# Minibinder design against a Caenimonas koreensis thioesterase

Target sequence: MDLELSVTPPVTRRFLAGWADMDWNSHMANTAYLNKAVDARVLALADKGFPTDEFLRLRLGVVVMKDEIEYKREIKWMEEFDINFSLAGLAPDGSRFKVRNEVFRATGELAACITTTGGFLDLDARKLVAPPPAVLAAYRSLPRTEDYGDLPSSVKARND

Starting minibinder: SDELFALFFGPRITEVNGLRTITENEVFEDENGDDYLVTVTTYQRGDQREVEVEVEKLPSDDN

Co-folded model of the target and the binder:
Amino acid sequence: MDLELSVTPPVTRRFLAGWADMDWNSHMANTAYLNKAVDARVLALADKGFPTDEFLRLRLGVVVMKDEIEYKREIKWMEEFDINFSLAGLAPDGSRFKVRNEVFRATGELAACITTTGGFLDLDARKLVAPPPAVLAAYRSLPRTEDYGDLPSSVKARND
Amino acid sequence: SDELFALFFGPRITEVNGLRTITENEVFEDENGDDYLVTVTTYQRGDQREVEVEVEKLPSDDN
Repeated sequence: MDLELSVTPPVTRRFLAGWADMDWNSHMANTAYLNKAVDARVLALADKGFPTDEFLRLRLGVVVMKDEIEYKREIKWMEEFDINFSLAGLAPDGSRFKVRNEVFRATGELAACITTTGGFLDLDARKLVAPPPAVLAAYRSLPRTEDYGDLPSSVKARND
Repeated sequence: SDELFALFFGPRITEVNGLRTITENEVFEDENGDDYLVTVTTYQRGDQREVEVEVEKLPSDDN
């Protein structure tokens, strides 16, 4: 079946809504959704061979250009929830990415949808760069969203 | 440092003696196509907060 060959397995991780994640109403604070999504991204990239110390060894920063967050349902103290990680867009050289994290309650309802546009910074030159090929391949290995689209490069002007 | 962490992993949150410090980085492009790295540091103690913003223009190859 050609469908199985085209399907990339979901990248997902389970979390617990702890006391530090709560606001005054004993529900997960808006900022906690983004923080957990970032954790999901870090853990997924580590599983693909790029833990945080490998990014440091490469002198490569991962920078955010835009976060778009839609909050749909509350998550209560001590609830478990799942966060996935998908690619919603990529520049041909990999210098601009758009990723999505959907936050699901354990009961299966969508609680939040986070879409982040970002890129890579050479930490020594302090300049936006295309990532090394292996890092690009890690991002390309993510499952794609249904609205996936090509992005313009974030690398500015090239002198020849 | 907190800037380096924010450049690698997203927001850095620390808390020492009731002072909560949050450091975040973002890059934005202005109308002329120039890129800026913005670092926002929030210091929070009880009901009081202070925000510092640092902006660094990122280089381009040629203008």

All structures and binding outcomes here come from computational prediction, and none has been measured experimentally.

## The strand edge and the binder's tail

Design 1 introduces p.Glu26Arg and p.Ser60Tyr and is favored by the calculation over the starting minibinder, becoming the parent sequence for further edits. On the binder's second strand, Glu26 only grazes target Val64, whereas arginine packs against it and forms a salt bridge with target Asp67. In the binder's tail, Tyr60 lies along target Lys156, Ala157 and Arg158, where serine hardly reaches Lys156. Either edit could account for the gain.

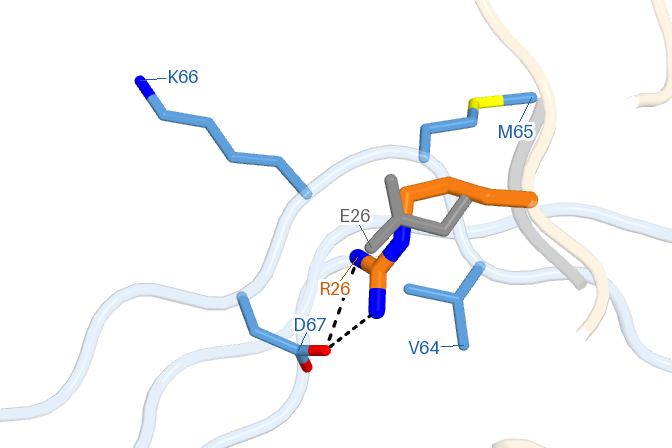
The p.Glu26Arg edit beside target Val64 and Asp67, with the old side chain gray, the new one orange and target residues blue. In every panel, a dashed line is a polar contact in that particular model; a bond that most other predictions lack is treated as absent in the text.

Design 2, with p.Phe28Glu and p.Pro59Ala, is also favored and becomes the parent sequence. Binder strand position 28 makes no lasting contact either way. In the tail, Pro59 rests on target Arg126 and Lys127, while alanine makes a backbone hydrogen bond with Arg126. Replacing proline frees a backbone NH, which may help.

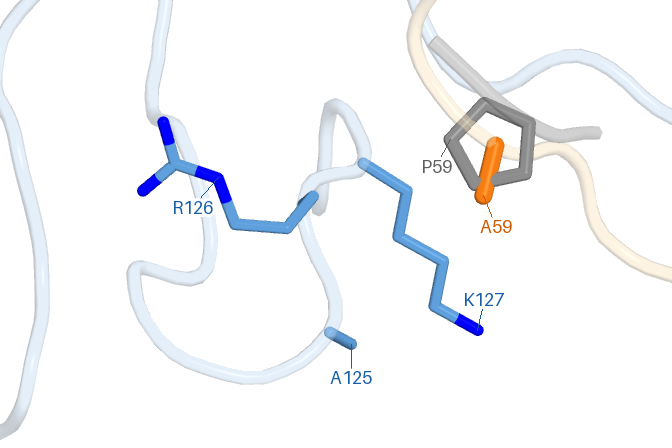
The p.Pro59Ala edit beside target Ala125, Arg126 and Lys127.

The calculation disfavors design 3, p.Asp34Ile with p.Glu56Trp, so the parent sequence stays. Two binder strands each lose a salt bridge: Asp34 to target Arg158, and Glu56 to target Arg126. Isoleucine finds no steady partner and tryptophan merely packs on Arg126, suggesting that these arginines prefer acidic neighbors.

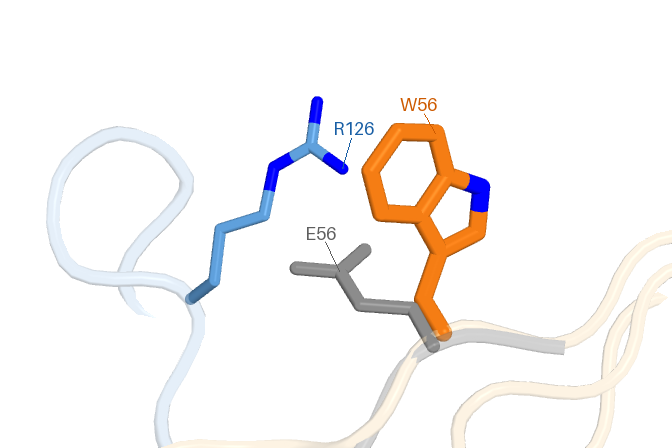
The p.Glu56Trp edit beside target Arg126.

Design 4 pairs p.Asn32Asp with p.Tyr60Ser, comes out about even and is not kept. Binder loop position 32 has no steady target contact, and Ser60 holds target Lys156 but lets go of Arg158. The tyrosine seems dispensable, which points toward Arg26 as the more useful edit in design 1.

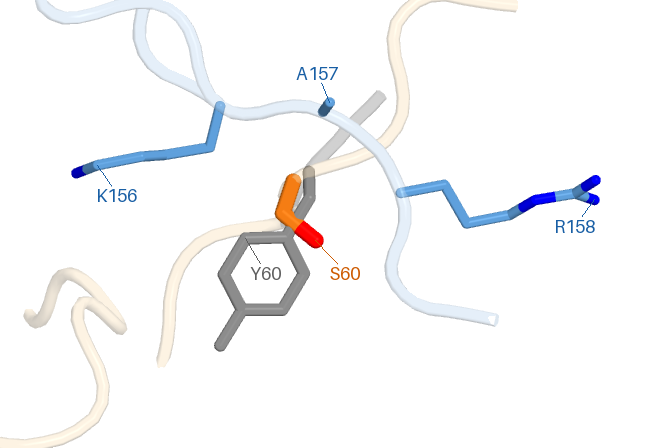
The p.Tyr60Ser edit beside target Lys156, Ala157 and Arg158.

## The helix contact and the charged rim

Design 5 combines p.Phe9Ala, p.Gly33Tyr and p.Leu58Gln, and the calculation strongly disfavors it. In the parent sequence, which is retained, Phe9 of the binder's helix packs on target Val42, Leu45, Thr52 and Val62. Binder Gly33 hydrogen-bonds through its backbone to target Lys156, and binder Leu58 sits against target Leu121, Arg126 and Leu128. The edited binder has no reliably predicted placement, perhaps because two hydrophobic contacts are stripped at once.

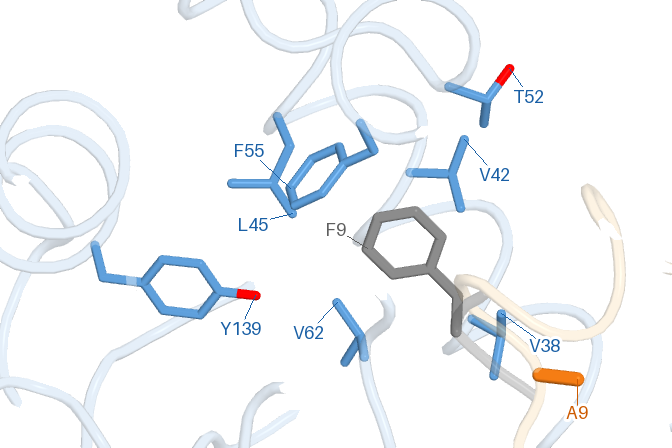
The p.Phe9Ala edit among target Val42, Leu45, Thr52 and Val62.

Design 6, carrying p.Phe9Arg, p.Glu29Gln and p.Gly33Leu, is disfavored and dropped. The binder's long, charged Arg9 only brushes target Val38 and Val64, giving up phenylalanine's packing. Target Lys156 also loses its salt bridge from binder Glu29 and its hydrogen bond from binder position 33. Any of these losses could matter.

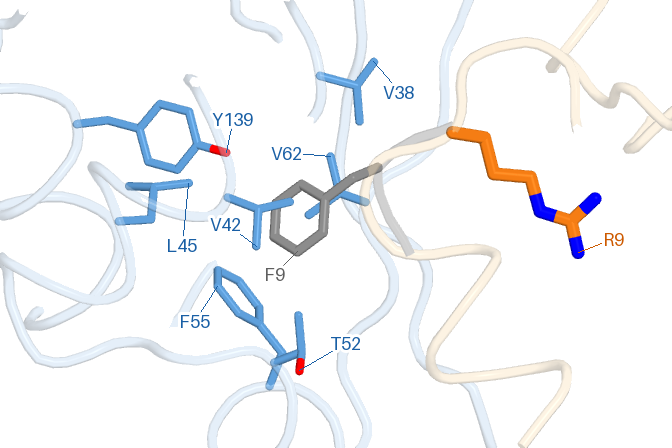
The p.Phe9Arg edit near target Val38, Val42, Thr52 and Val62.

With p.Arg26Ala and p.Glu56His, design 7 is disfavored too, leaving the parent sequence in place. Binder Ala26 is too short to pack on target Val64 and Met65 and cannot pair with Asp67. Binder His56 scarcely meets target Arg126. The two missing salt bridges are a likely cause.

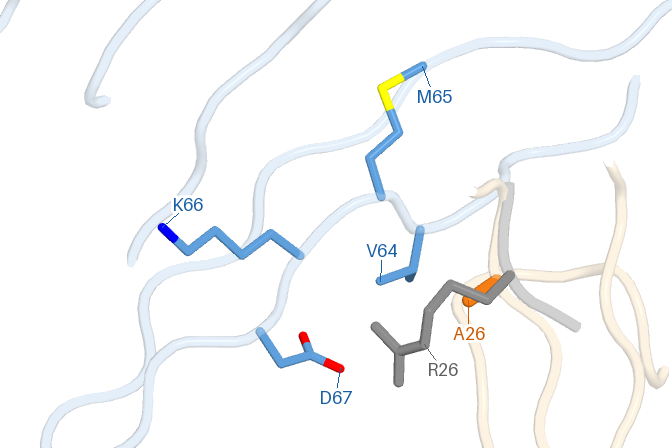
The p.Arg26Ala edit beside target Val64, Met65 and Asp67.

Design 8 brings together p.Gly33Lys, p.Glu56Trp and p.Asn63His, and is disfavored and set aside. Binder Lys33 preserves the backbone bond to target Lys156, but Trp56 again replaces the salt bridge to target Arg126 with packing. At the binder's tip, Asn63 hydrogen-bonds to target Arg158 and Asn159, while histidine retains only a contact with Ala157.

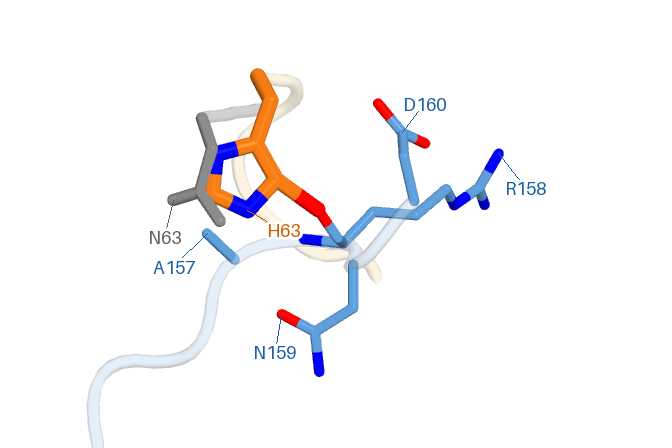
The p.Asn63His edit beside target Ala157, Arg158 and Asn159.

The calculation is indifferent to p.Tyr60Leu with p.Asp62Ala in design 9, which is not carried forward. Binder Leu60 covers target Lys156 and Arg158 as tyrosine does, so the ring appears unnecessary. Binder Asp62 has only a glancing contact with Arg158 to lose.

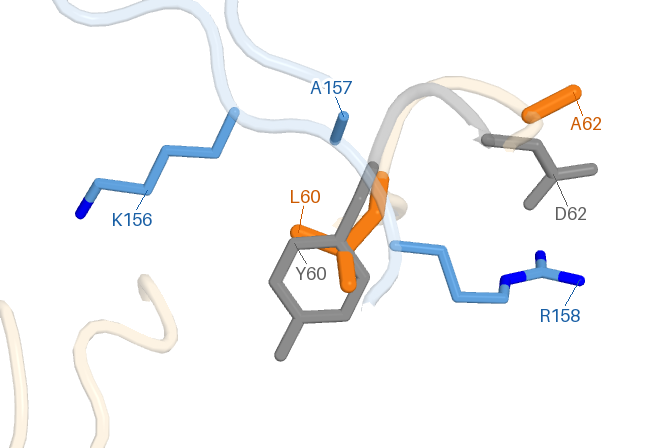
The p.Tyr60Leu and p.Asp62Ala edits near target Lys156, Ala157 and Arg158.

Design 10 makes p.Gly10Trp and p.Glu56Gln, is disfavored and is discarded. Just past the binder's helix, Trp10 packs on target Val38, which glycine hardly touches. Binder Gln56 still hydrogen-bonds to target Arg126 but lacks the charge. Every replacement of Glu56 has been disfavored, suggesting the charge matters, though each comes with other edits.

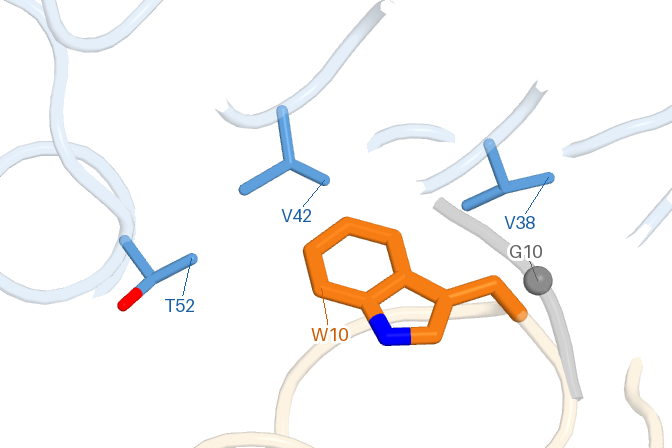
The p.Gly10Trp edit near target Val38, Val42 and Thr52.

## The patch around target Thr52 and Phe55

Design 11, p.Leu7Ile with p.Phe8Leu, is neither favored nor disfavored, and the parent sequence stands. In the binder's helix, Ile7 keeps the backbone bond to target Val62 and adds contact with Gly61. Binder Leu8 loses Gly61 but still packs on target Phe55, so an aliphatic side chain seems sufficient there.

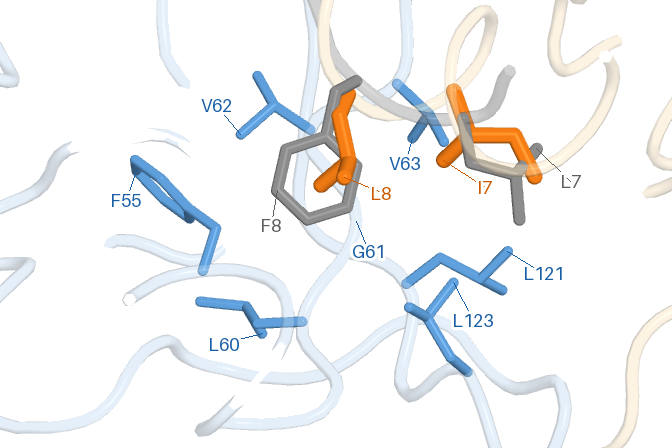
The p.Leu7Ile and p.Phe8Leu edits near target Phe55, Gly61 and Val62.

The calculation favors design 12, which joins p.Phe8Leu to p.Phe9Asn, and it becomes the parent sequence. Binder Leu8 now packs on target Phe55 and Leu56, and binder Leu7 reaches target Leu121. Asn9 gives up most of phenylalanine's hydrophobic contacts and the backbone bond to target Val62, but hydrogen-bonds to target Thr52. A small, well-placed polar group may make up for lost packing, although its effect is not separated from that of Leu8.

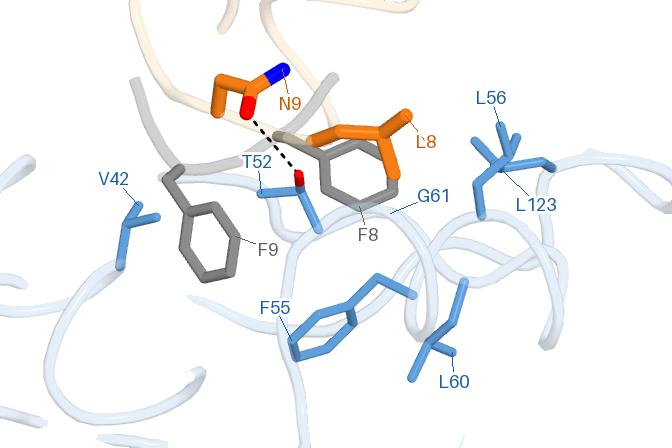
The p.Phe8Leu and p.Phe9Asn edits near target Thr52, Phe55 and Leu56.

Design 13 applies p.Asn9Tyr, p.Pro11Leu and p.Tyr60Gln, and is disfavored and left behind. Binder Tyr9 keeps a hydrogen bond to target Thr52 and adds Val42, while binder loop residue Leu11 packs on target Leu34, Asn35 and Val38, beyond proline's light touch on Asn35. However, binder Gln60 releases target Arg158, and binder Glu3 loses its salt bridge to target Arg126. Extra packing does not guarantee better predicted binding.

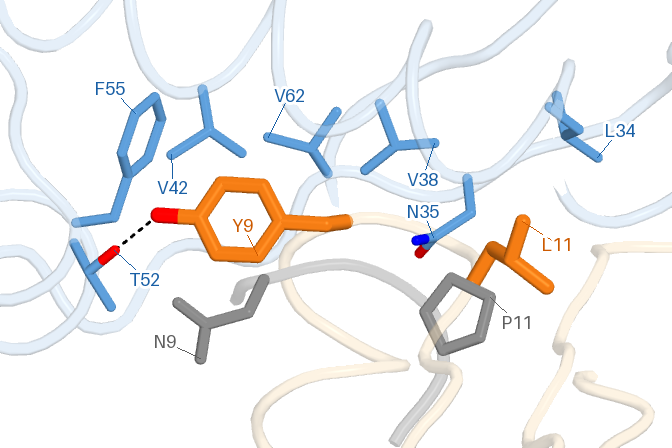
The p.Asn9Tyr and p.Pro11Leu edits near target Asn35, Val38, Val42 and Thr52.

Design 14, with p.Asn9His and p.Asp61Phe, is likewise disfavored and not kept. Binder His9 reproduces asparagine's contacts with target Thr52, so suspicion falls on the tail. There, binder Asp61 forms a salt bridge with target Lys127 and backbone bonds with Lys156 and Arg158, whereas phenylalanine only leans on Arg158.

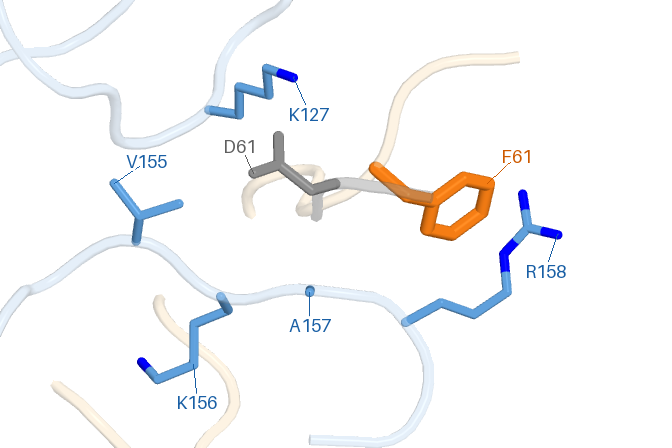
The p.Asp61Phe edit near target Lys127, Lys156 and Arg158.

## Around target Leu128 and the C-terminal segment

The calculation strongly disfavors p.Leu58Met, p.Tyr60Val and p.Asn63Tyr together in design 15, and the parent sequence remains. In the binder's tail, Met58 keeps target Leu121 and Leu128 but trades Arg126 for Lys127. Binder Val60 and Tyr63 both add contact with target Ala157, while binder Leu4 leaves target Leu123. These modest shifts do not explain so large a drop.

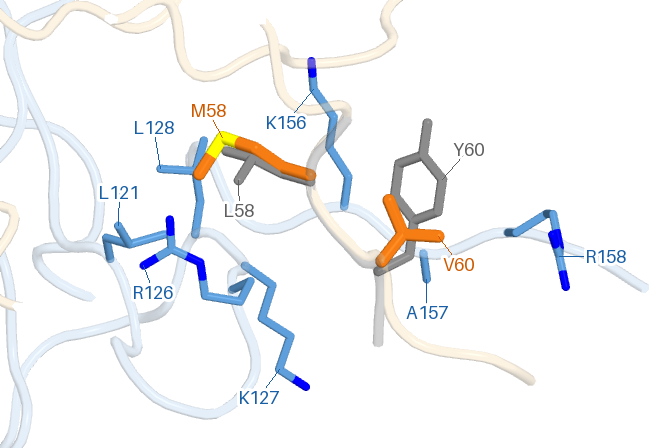
The p.Leu58Met and p.Tyr60Val edits near target Leu121, Leu128, Lys156 and Arg158.

Design 16 carries p.Val27Leu and p.Glu29Gln on the binder's second strand, and is disfavored and dropped. Leu27 keeps valine's packing on target Val63 and Leu128 and its backbone bond to Val64, and adds Met65. Gln29 loses the salt bridge to target Lys156, as in design 6. That loss is the more visible cause, though leucine also suits strands less well than valine.

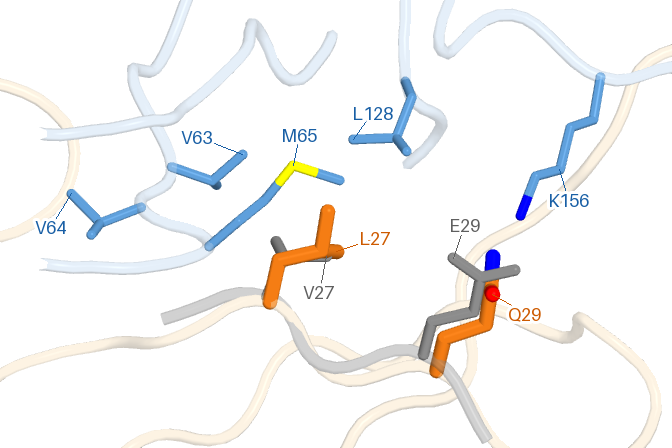
The p.Val27Leu and p.Glu29Gln edits near target Val63, Met65, Leu128 and Lys156.

Design 17, combining p.Val16Glu, p.Asn25Pro and p.Asp62Ser, is favored by the calculation and becomes the parent sequence. Binder strand residues Glu16 and Pro25 make no steady target contact. Binder Ser62 hydrogen-bonds to target Asp160, which the unpaired aspartate would tend to repel. Binder Val27 gains target Met65 and binder Arg26 pairs with target Asp67 again, although binder Glu24 comes near that same negative charge. No single edit can be credited.

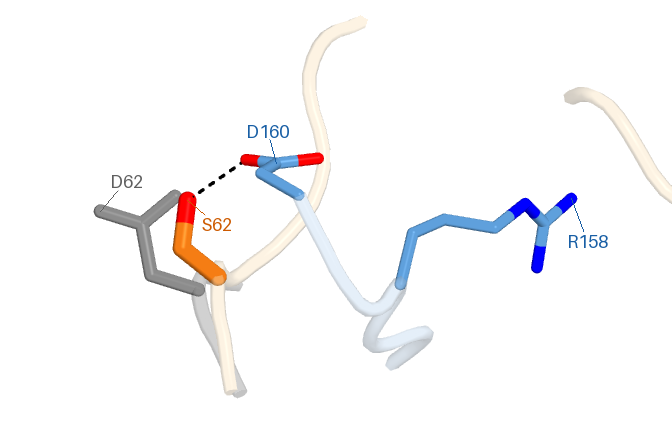
The p.Asp62Ser edit beside target Arg158 and Asp160.

Design 18 introduces p.Asp35Trp and p.Leu37Gln on the binder's third strand, and is disfavored and not adopted. Trp35 spreads over target Met65, Leu128, Ser154 and Lys156 and hydrogen-bonds to the Ser154 backbone, but forfeits aspartate's salt bridge to Lys156. Binder position 37 touches the target only lightly with either residue. Charge pairing again seems worth more than added bulk.

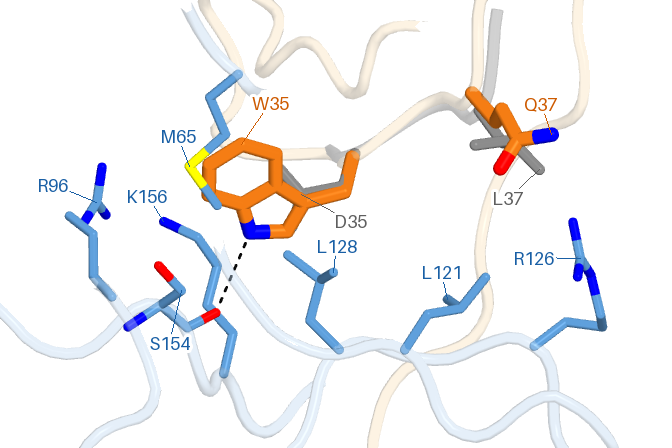
The p.Asp35Trp and p.Leu37Gln edits near target Met65, Leu121, Leu128 and Lys156.

## What the target asks of a binder

Design 17 is the best overall, strongly favored over the starting minibinder and with a confidently predicted interface. It accumulates the edits of designs 1, 2, 12 and 17.

Final sequence: SDELFALLNGPRITEENGLRTITEPRVEEDENGDDYLVTVTTYQRGDQREVEVEVEKLAYDSN

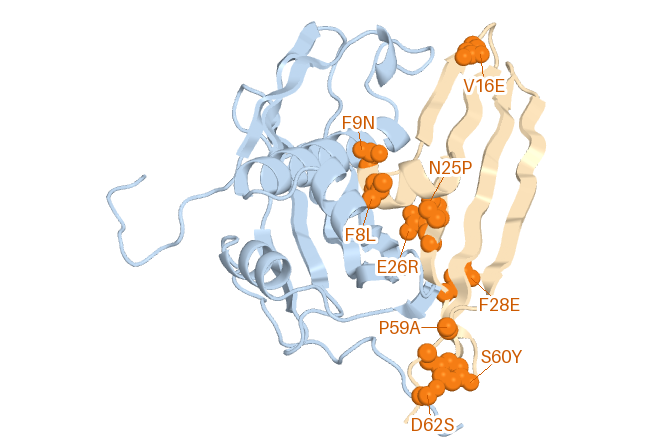
The final complex, with the target pale blue, the binder pale orange and side chains that differ from the start as orange spheres.

The predictions favor a hydrophobic center held by backbone hydrogen bonds. Binder Leu7 and Val27 bond to the target strand at Val62 and Val64, Val27 and Leu58 cover target Leu128, and Leu8 meets target Phe55 and Leu56. At binder position 9, a small polar asparagine facing target Thr52 is favored alongside Leu8.

Around that center, they favor complementary charges: binder Glu3 and Glu56 for target Arg126, Glu29 and Asp35 for target Lys156, Asp34 for target Arg158, Asp61 for target Lys127, and Arg26 for target Asp67. In the binder's tail, they favor Ala59 bonding to the target backbone and Ser62 beside target Asp160, while position 60 accepts tyrosine, leucine or serine.

The main thing to avoid is trading a salt bridge for a neutral or bulkier side chain, even one that touches more of the target. Designs replacing binder Gly33 or Leu58 are also consistently disfavored, although those edits are never made alone.